# Minibinder replacements against Mediator subunit 28

The target was Mediator of RNA polymerase II transcription subunit 28.

Target sequence: MSDASSSSLHTLLEQLSLELHECLGKIIPDINEEALNQTKKAEYPDKYEEVERIKEKLVENQTHKFLSVAKQLEIEFNKIVFSERQTEEVILKEEIDGLRQTIGQQKEVITKYTLLMKQWTKEFKELEDENKIPI

Starting binder sequence: RRRRRRSKIRLRNALRTIVTAVAPLIILKARGDDDEDEIEEAVERAEEAADDLEEADPDTSELAEEVKEFTRIFRR

All structures here are modelled complexes, and all binding outcomes are predictions drawn from them, not measurements.

## Lys29 to Arg, Arg31 to Asn, Glu62 to Pro

The starting binder, the first reference, could not be placed reliably on the target, so these residues had no assignable contacts. The predicted effect of replacing them was null. The candidate's placement was also uncertain, and it was set aside.

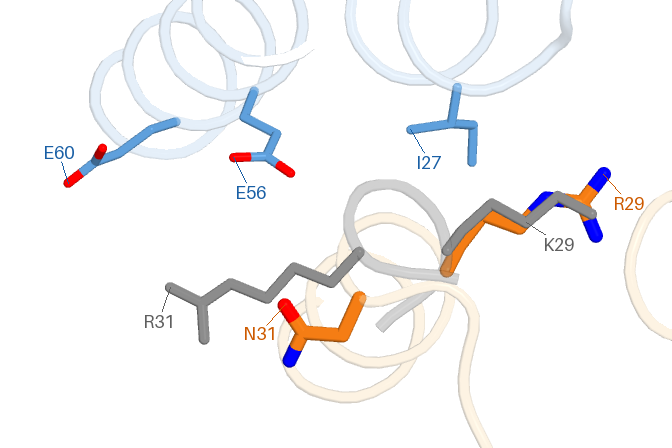
Lys29 to Arg and Arg31 to Asn near target Ile27, Glu56 and Glu60, with old side chains gray, new ones orange and target residues blue. Throughout, dashed lines are the polar contacts of just the one model drawn; the text follows the consensus of the predictions, so the two can differ.

## Lys29 to Arg

Binder Lys29, with no known partner, was next replaced alone. The computed verdict was neutral for binding. Exchanging one positive side chain for another left the pose unresolved and the reference unchanged.

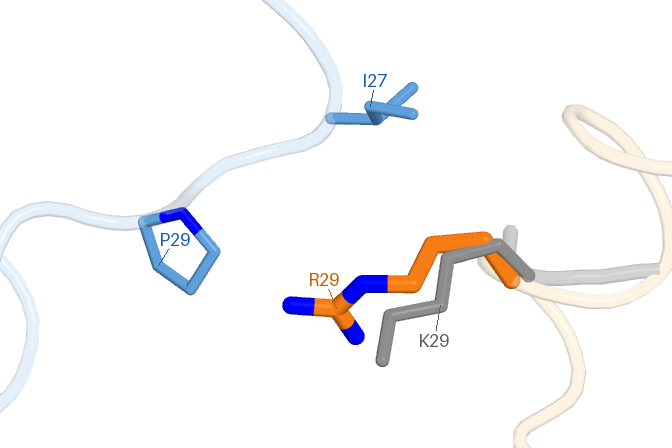
Lys29 to Arg near target Ile27 and Pro29, with the old binder laid onto the new pose.

## Leu15 to Val

Leu15, in the binder's first helix, likewise had no dependable contacts. With valine there, the binder was predicted to hold the target far more tightly, and this candidate became the reference. A defined pose emerged, with Val15 against target Phe77. The shorter, branched side chain probably let the helix settle beside that ring while keeping a hydrophobic contact.

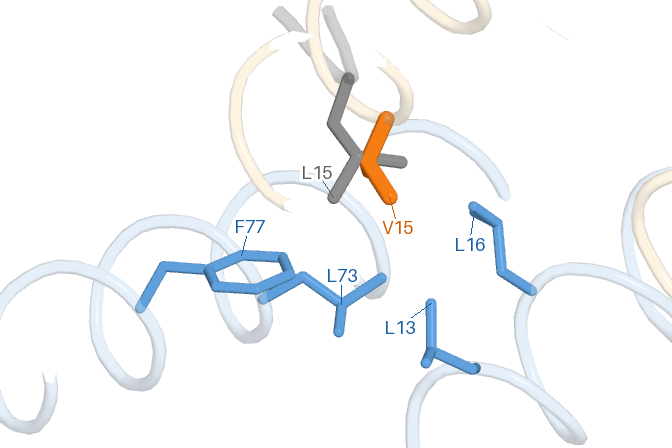
Leu15 to Val near target Leu13, Leu16, Leu73 and Phe77.

## Arg4 to Phe, Lys8 to Ile, Arg12 to Gln

In the first helix, Arg4 grazed target Ser2 and Glu84, Lys8 brushed several target residues including Phe77 and Ile80, and Arg12 rested on Phe77. Modelled binding showed parity with the reference, which stayed. Phe4 met target Glu84, Ile8 packed against Phe77 and Ile80, and Gln12 kept Phe77 while hydrogen-bonding to Glu74 and Asn78. Binder Arg5 lost its packing on Glu84, perhaps offsetting these additions.

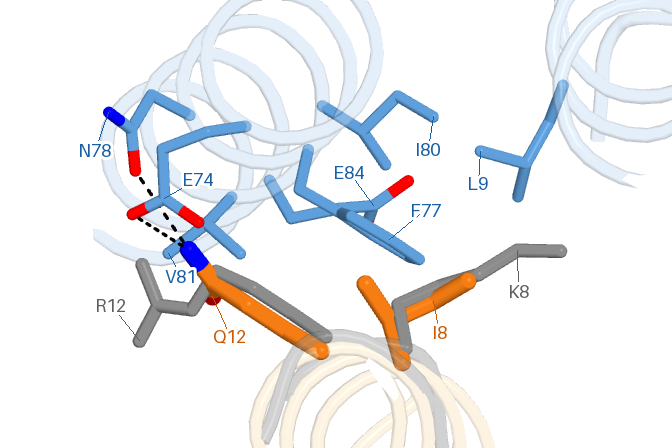
Arg12 to Gln and Lys8 to Ile near target Leu9, Glu74, Phe77, Asn78, Ile80, Val81 and Glu84.

## Arg16 to Lys

Binder Arg16 formed a salt bridge with target Glu74. The replacement had no clear effect on predicted binding and was not kept. Lys16 found no steady partner, while binder Ile73 gained target Ile27. The bridge seemed dispensable, as charge pairs exposed to water often are.

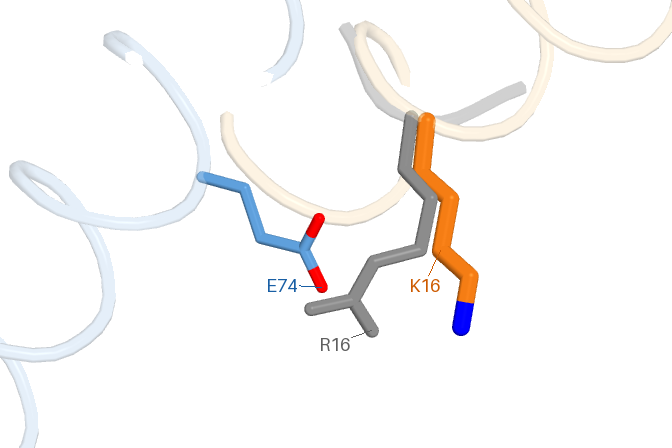
Arg16 to Lys near target Glu74.

## Arg12 to Lys, Val19 to Lys, Glu69 to Asp

Arg12 lay against target Phe77, Val19 against Phe66 and Ala70, and third-helix Glu69 against Leu24. The candidate was computed to be destabilizing for binding and was dropped. Lys12 added a hydrogen bond to target Asn78, and Lys19 traded Phe66 for Leu67 and a salt bridge with Glu74. Asp69 lost steady contact, binder Val15 moved from Phe77 to target Leu73, and binder Asp57 lost its hydrogen bond to target His10. The new polar contacts apparently could not repay the disturbed packing.

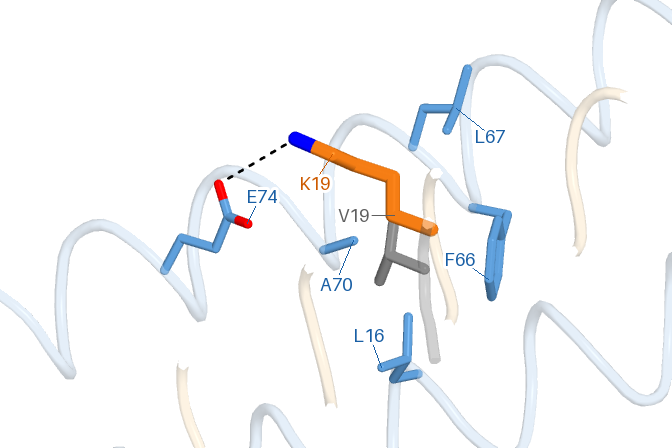
Val19 to Lys near target Leu16, Phe66, Leu67, Ala70 and Glu74.

## Leu11 to Met

Leu11 of the first helix packed against target Phe77. After the replacement, the binder was expected to grip more tightly, and the candidate became the reference. Met11 kept Phe77, while binder Lys8 gained target Leu9 and binder Ile73 gained target Ile27. Flexible methionine may have fitted the ring better and let both helices settle.

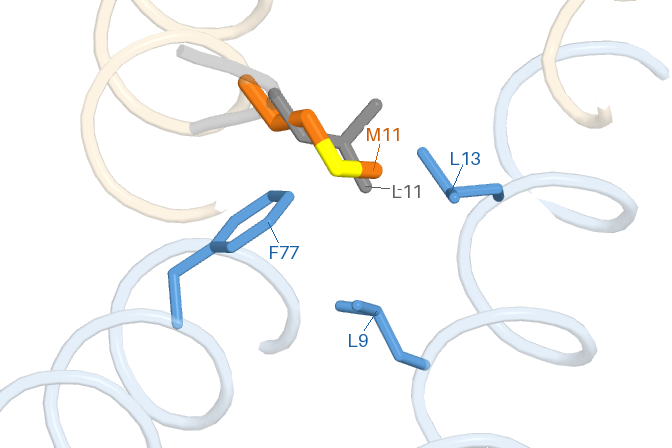
Leu11 to Met near target Leu9, Leu13 and Phe77.

## Arg5 to Lys, Val15 to Met, Leu63 to Val

Arg5 lay along target Glu84 and the like-charged Arg85, with a backbone hydrogen bond to Glu84. Val15 touched target Phe77, and third-helix Leu63 touched Leu16 and Ser17. The modelled result was a large loss of binding, and the reference stood. Lys5 stayed by target Glu84, but Met15 moved to Leu16 and Val63 to Leu13. Resizing these hydrophobic residues plausibly spoiled the fit, though no replacement could be blamed individually.

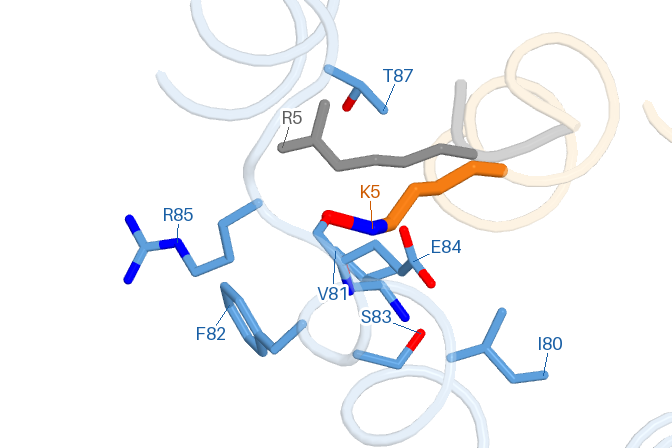
Arg5 to Lys near target Ile80, Val81, Glu84 and Arg85, with the old binder laid onto the new pose.

## Thr60 to Phe

Thr60, in a binder loop, only skimmed target Leu13. The predicted effect on binding was unfavorable, so the replacement was discarded. Phe60 packed against target His10 and Leu13, but binder Ile73 lost target Ile27. The bulky ring may have levered the far end of the third helix away.

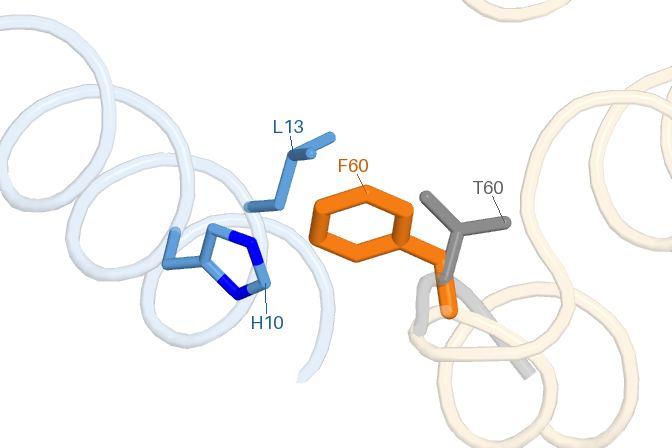
Thr60 to Phe near target His10 and Leu13.

## Arg1 to Ser, Lys29 to Arg, Ala30 to Gln

Terminal Arg1 grazed target Thr87, while late in the first helix Lys29 touched target Ile27 and Ala30 touched Val59. The computed verdict was stabilizing for binding, and all three replacements entered the reference. Ser1 brushed target Glu84 and Glu88, Arg29 reached Ile31 as well as Ile27, and Gln30 kept Val59. Longer side chains may have covered this end of the site better, but the credit could not be divided.

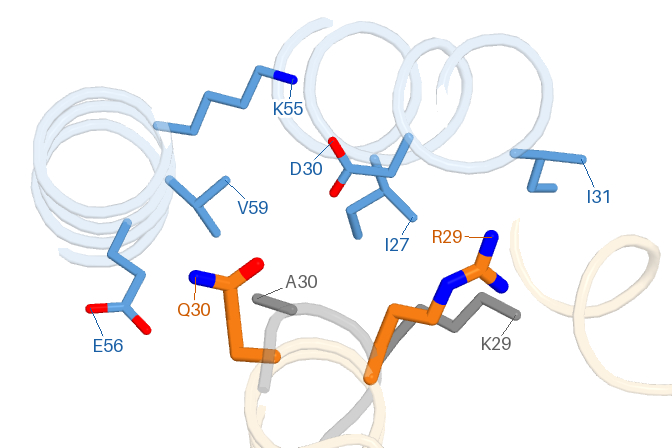
Ala30 to Gln and Lys29 to Arg near target Ile27, Ile31 and Val59.

## Phe70 to Glu

Phe70 of the third helix sat on target Leu20, Leu24 and Ile27. With glutamate, the binder was predicted to hold more loosely, and the reference was retained. Glu70 kept Leu24 and hydrogen-bonded to target His21, but the pose shifted: binder Leu63 lost target Leu16, and binder Ile73 lost Leu24. A carboxylate was probably a poor substitute for a ring on this hydrophobic patch.

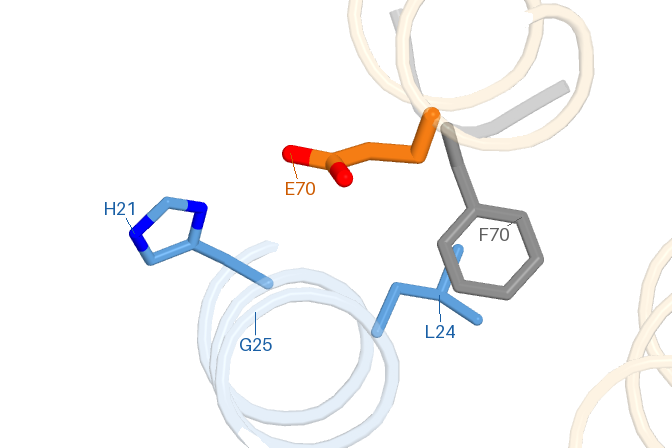
Phe70 to Glu near target His21, Leu24 and Gly25, with the old binder laid onto the new pose.

## Asp59 to Glu

Binder loop residue Asp59 leaned on target His10. Modelled binding was level with the reference, which remained. Glu59 hydrogen-bonded to His10, suggesting that either acid suited this spot.

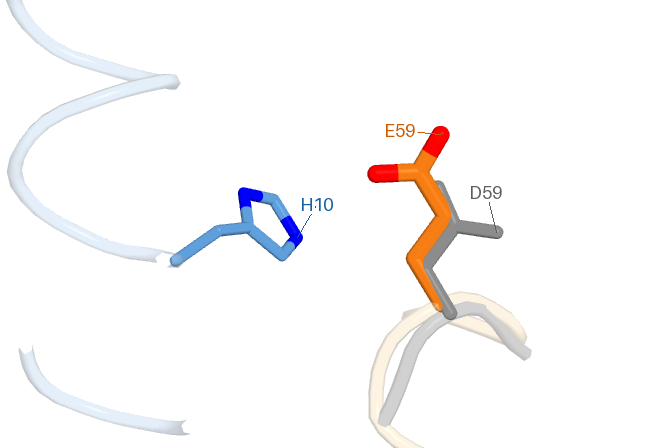
Asp59 to Glu near target His10.

## Lys8 to Glu, Leu63 to Phe, Phe70 to Tyr

Lys8 contacted target Leu9 and Ile80, Leu63 contacted Leu16 and Ser17, and Phe70 covered Leu20, Leu24 and Ile27. The predicted effect on binding was strongly unfavorable, and the candidate was dropped. No reliable pose remained to show why. Crowding at position 63, a buried hydroxyl at 70 and an acid near target Glu84 were all possible causes.

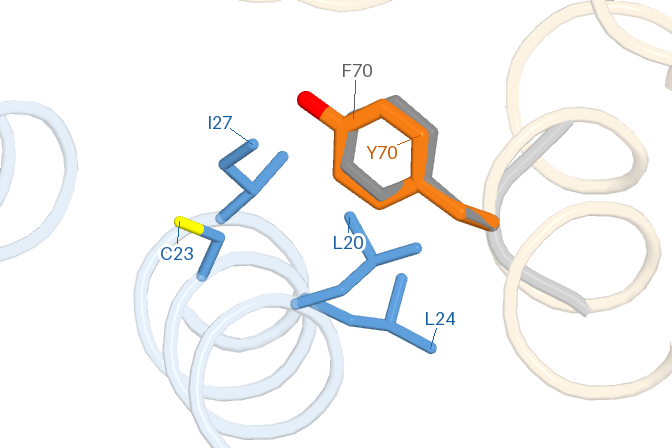
Phe70 to Tyr near target Leu20, Cys23, Leu24 and Ile27, with the variant laid onto the earlier design's pose.

## Val15 to Lys, Val22 to Ile, Leu63 to Met

Val15 rested on target Phe77, Val22 on Phe66, and Leu63 on Leu16 and Ser17. The candidate was computed to be severely destabilizing for binding and was not kept. It could no longer be placed with confidence. A charge at hydrophobic position 15 was a likely culprit, although the other replacements may have contributed.

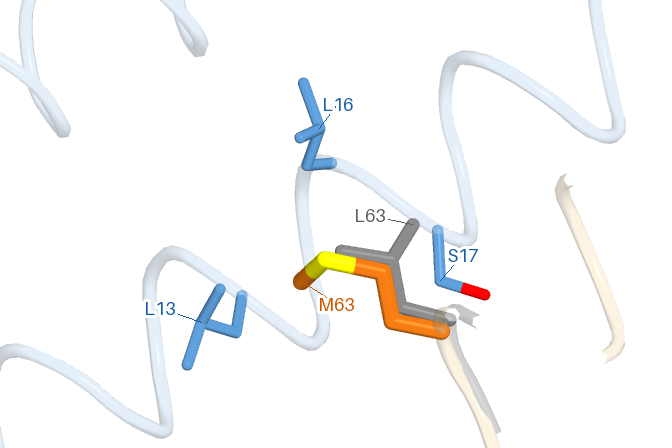
Leu63 to Met near target Leu13, Leu16 and Ser17, with the variant laid onto the earlier design's pose.

## Arg4 to Phe

Binder Arg4 made only glancing contact with target Glu84. With phenylalanine, the binder was expected to hold about as tightly as the reference, which stayed. Phe4 packed against target Ile80 and Glu84, but binder Arg5 lost its backbone hydrogen bond to Glu84, so the changes may have cancelled.

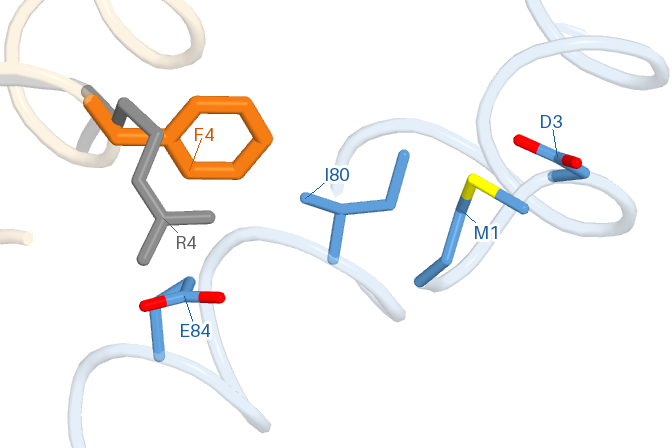
Arg4 to Phe near target Met1, Asp3, Ile80 and Glu84.

## Phe74 to Met

Phe74, near the end of the binder's third helix, had no lasting target contact. The modelled result was parity in binding, leaving the reference in place. Met74 reached target Ile27, presumably too peripheral a contact to matter.

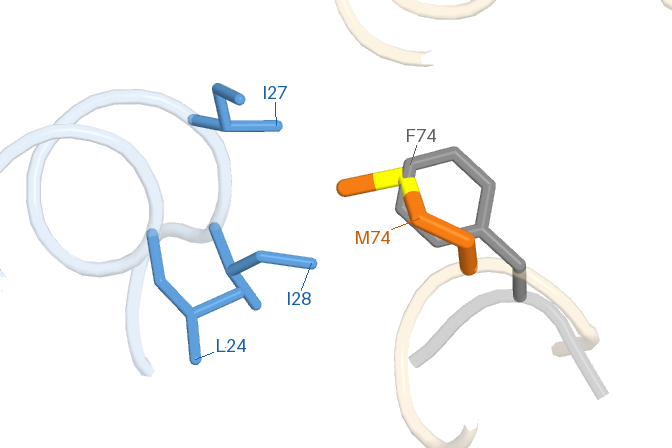
Phe74 to Met near target Leu24, Ile27 and Ile28.

## Lys8 to Ile

Binder Lys8 lay against target Leu9 and Ile80. The predicted effect on binding was null, and the replacement was not adopted. Ile8 packed against target Phe77, Ile80 and Val81. However, binder Arg5 again lost its backbone hydrogen bond and binder Glu62 approached the like-charged target Glu14, possibly erasing any benefit.

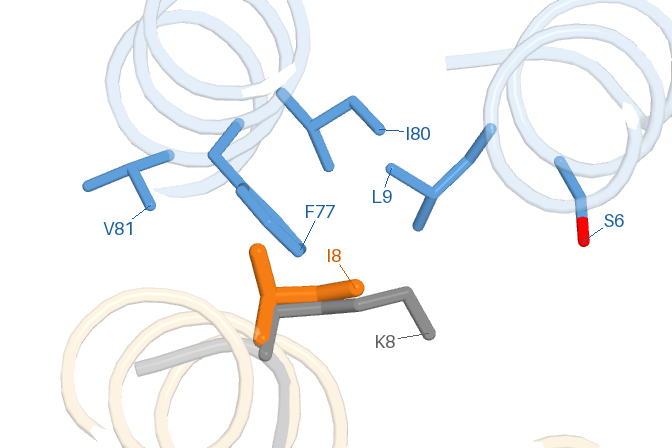
Lys8 to Ile near target Ser6, Leu9, Phe77, Ile80 and Val81.

## Glu38 to Leu, Glu62 to Pro, Ile73 to Ala

Second-helix Glu38 had no steady target contact, Glu62 grazed target Ser17, and Ile73 touched Leu24, Ile27 and Ile28. The computed verdict was neutral for binding, and the reference held. Leu38 and Pro62 changed no contacts, while Ala73 kept only Ile28. Binder Phe74 picked up target Ile27 and binder Val22 gained Leu20, perhaps compensating.

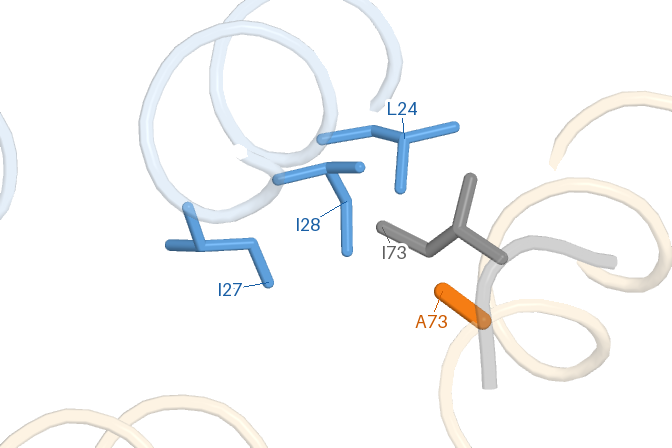
Ile73 to Ala near target Leu24, Ile27 and Ile28.

## Arg5 to Ala, Val15 to Ala, Glu62 to Asn

Arg5 packed along target Val81, Glu84 and Arg85, with a backbone hydrogen bond to Glu84 and a salt bridge to Glu88. Val15 touched target Phe77, and Glu62 skimmed Ser17. The binder was predicted to hold more loosely after these replacements, which were discarded. Ala5 only brushed target Glu84, and Ala15 only Leu73 and Phe77. Asn62 hydrogen-bonded to target Glu14, apparently too little to make up for the shortened side chains.

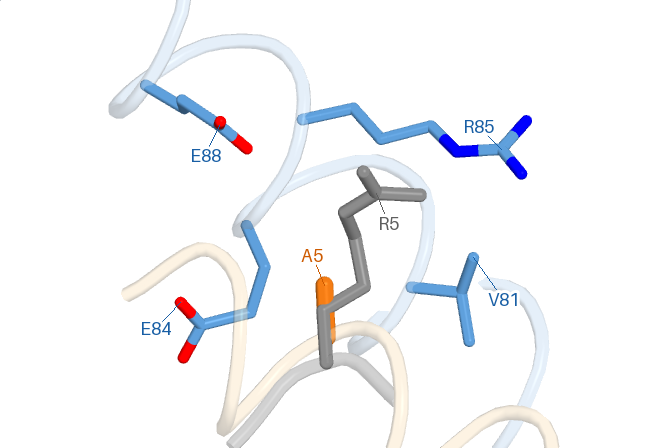
Arg5 to Ala near target Val81, Glu84, Arg85 and Glu88.

## The final design

The best design carried Arg1 to Ser, Leu11 to Met, Leu15 to Val, Lys29 to Arg and Ala30 to Gln. It had a confidently modelled interface and was predicted to bind far better than the start.

Final binder sequence: SRRRRRSKIRMRNAVRTIVTAVAPLIILRQRGDDDEDEIEEAVERAEEAADDLEEADPDTSELAEEVKEFTRIFRR

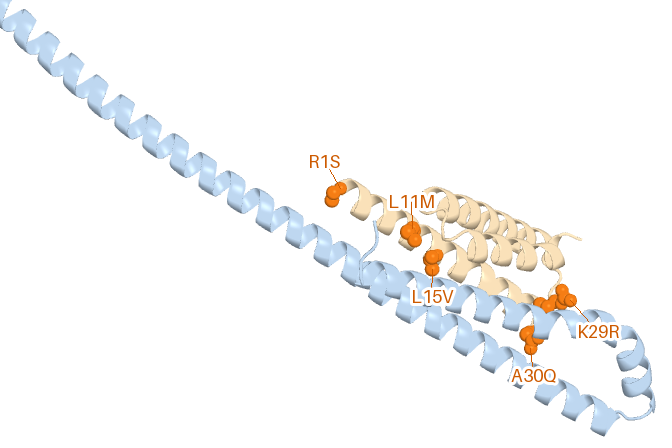
The final complex, with the target pale blue, the binder pale orange and side chains that differ from the start as orange spheres.

## What the target wants

The predictions favored well-fitted hydrophobic side chains on the binder's first and third helices. Target Phe77 was best served by compact Val15 and flexible Met11, each supported by a single replacement. Binder Val19 and Val22 covered target Phe66. On the third helix, the models favored aromatic Phe70 over target Leu20, Leu24 and Ile27, and Leu63 against Leu16 and Ser17. Every candidate that altered Leu63 was predicted to bind far worse, though it was never changed alone.

Around this core, the favored design placed long polar side chains: Arg5 by target Glu84 and Glu88, Arg29 by Ile27 and Ile31, and Gln30 by Val59. Binder positions 4, 8, 16, 59 and 74 tolerated the single replacements tried.

The predictions argued against an acid at binder position 70, a bulky ring at 60 and leucine at 15. Less directly, they disfavored methionine, alanine or lysine at 15 and lysine at 19. New contacts did not improve predicted binding when they came at the cost of core packing.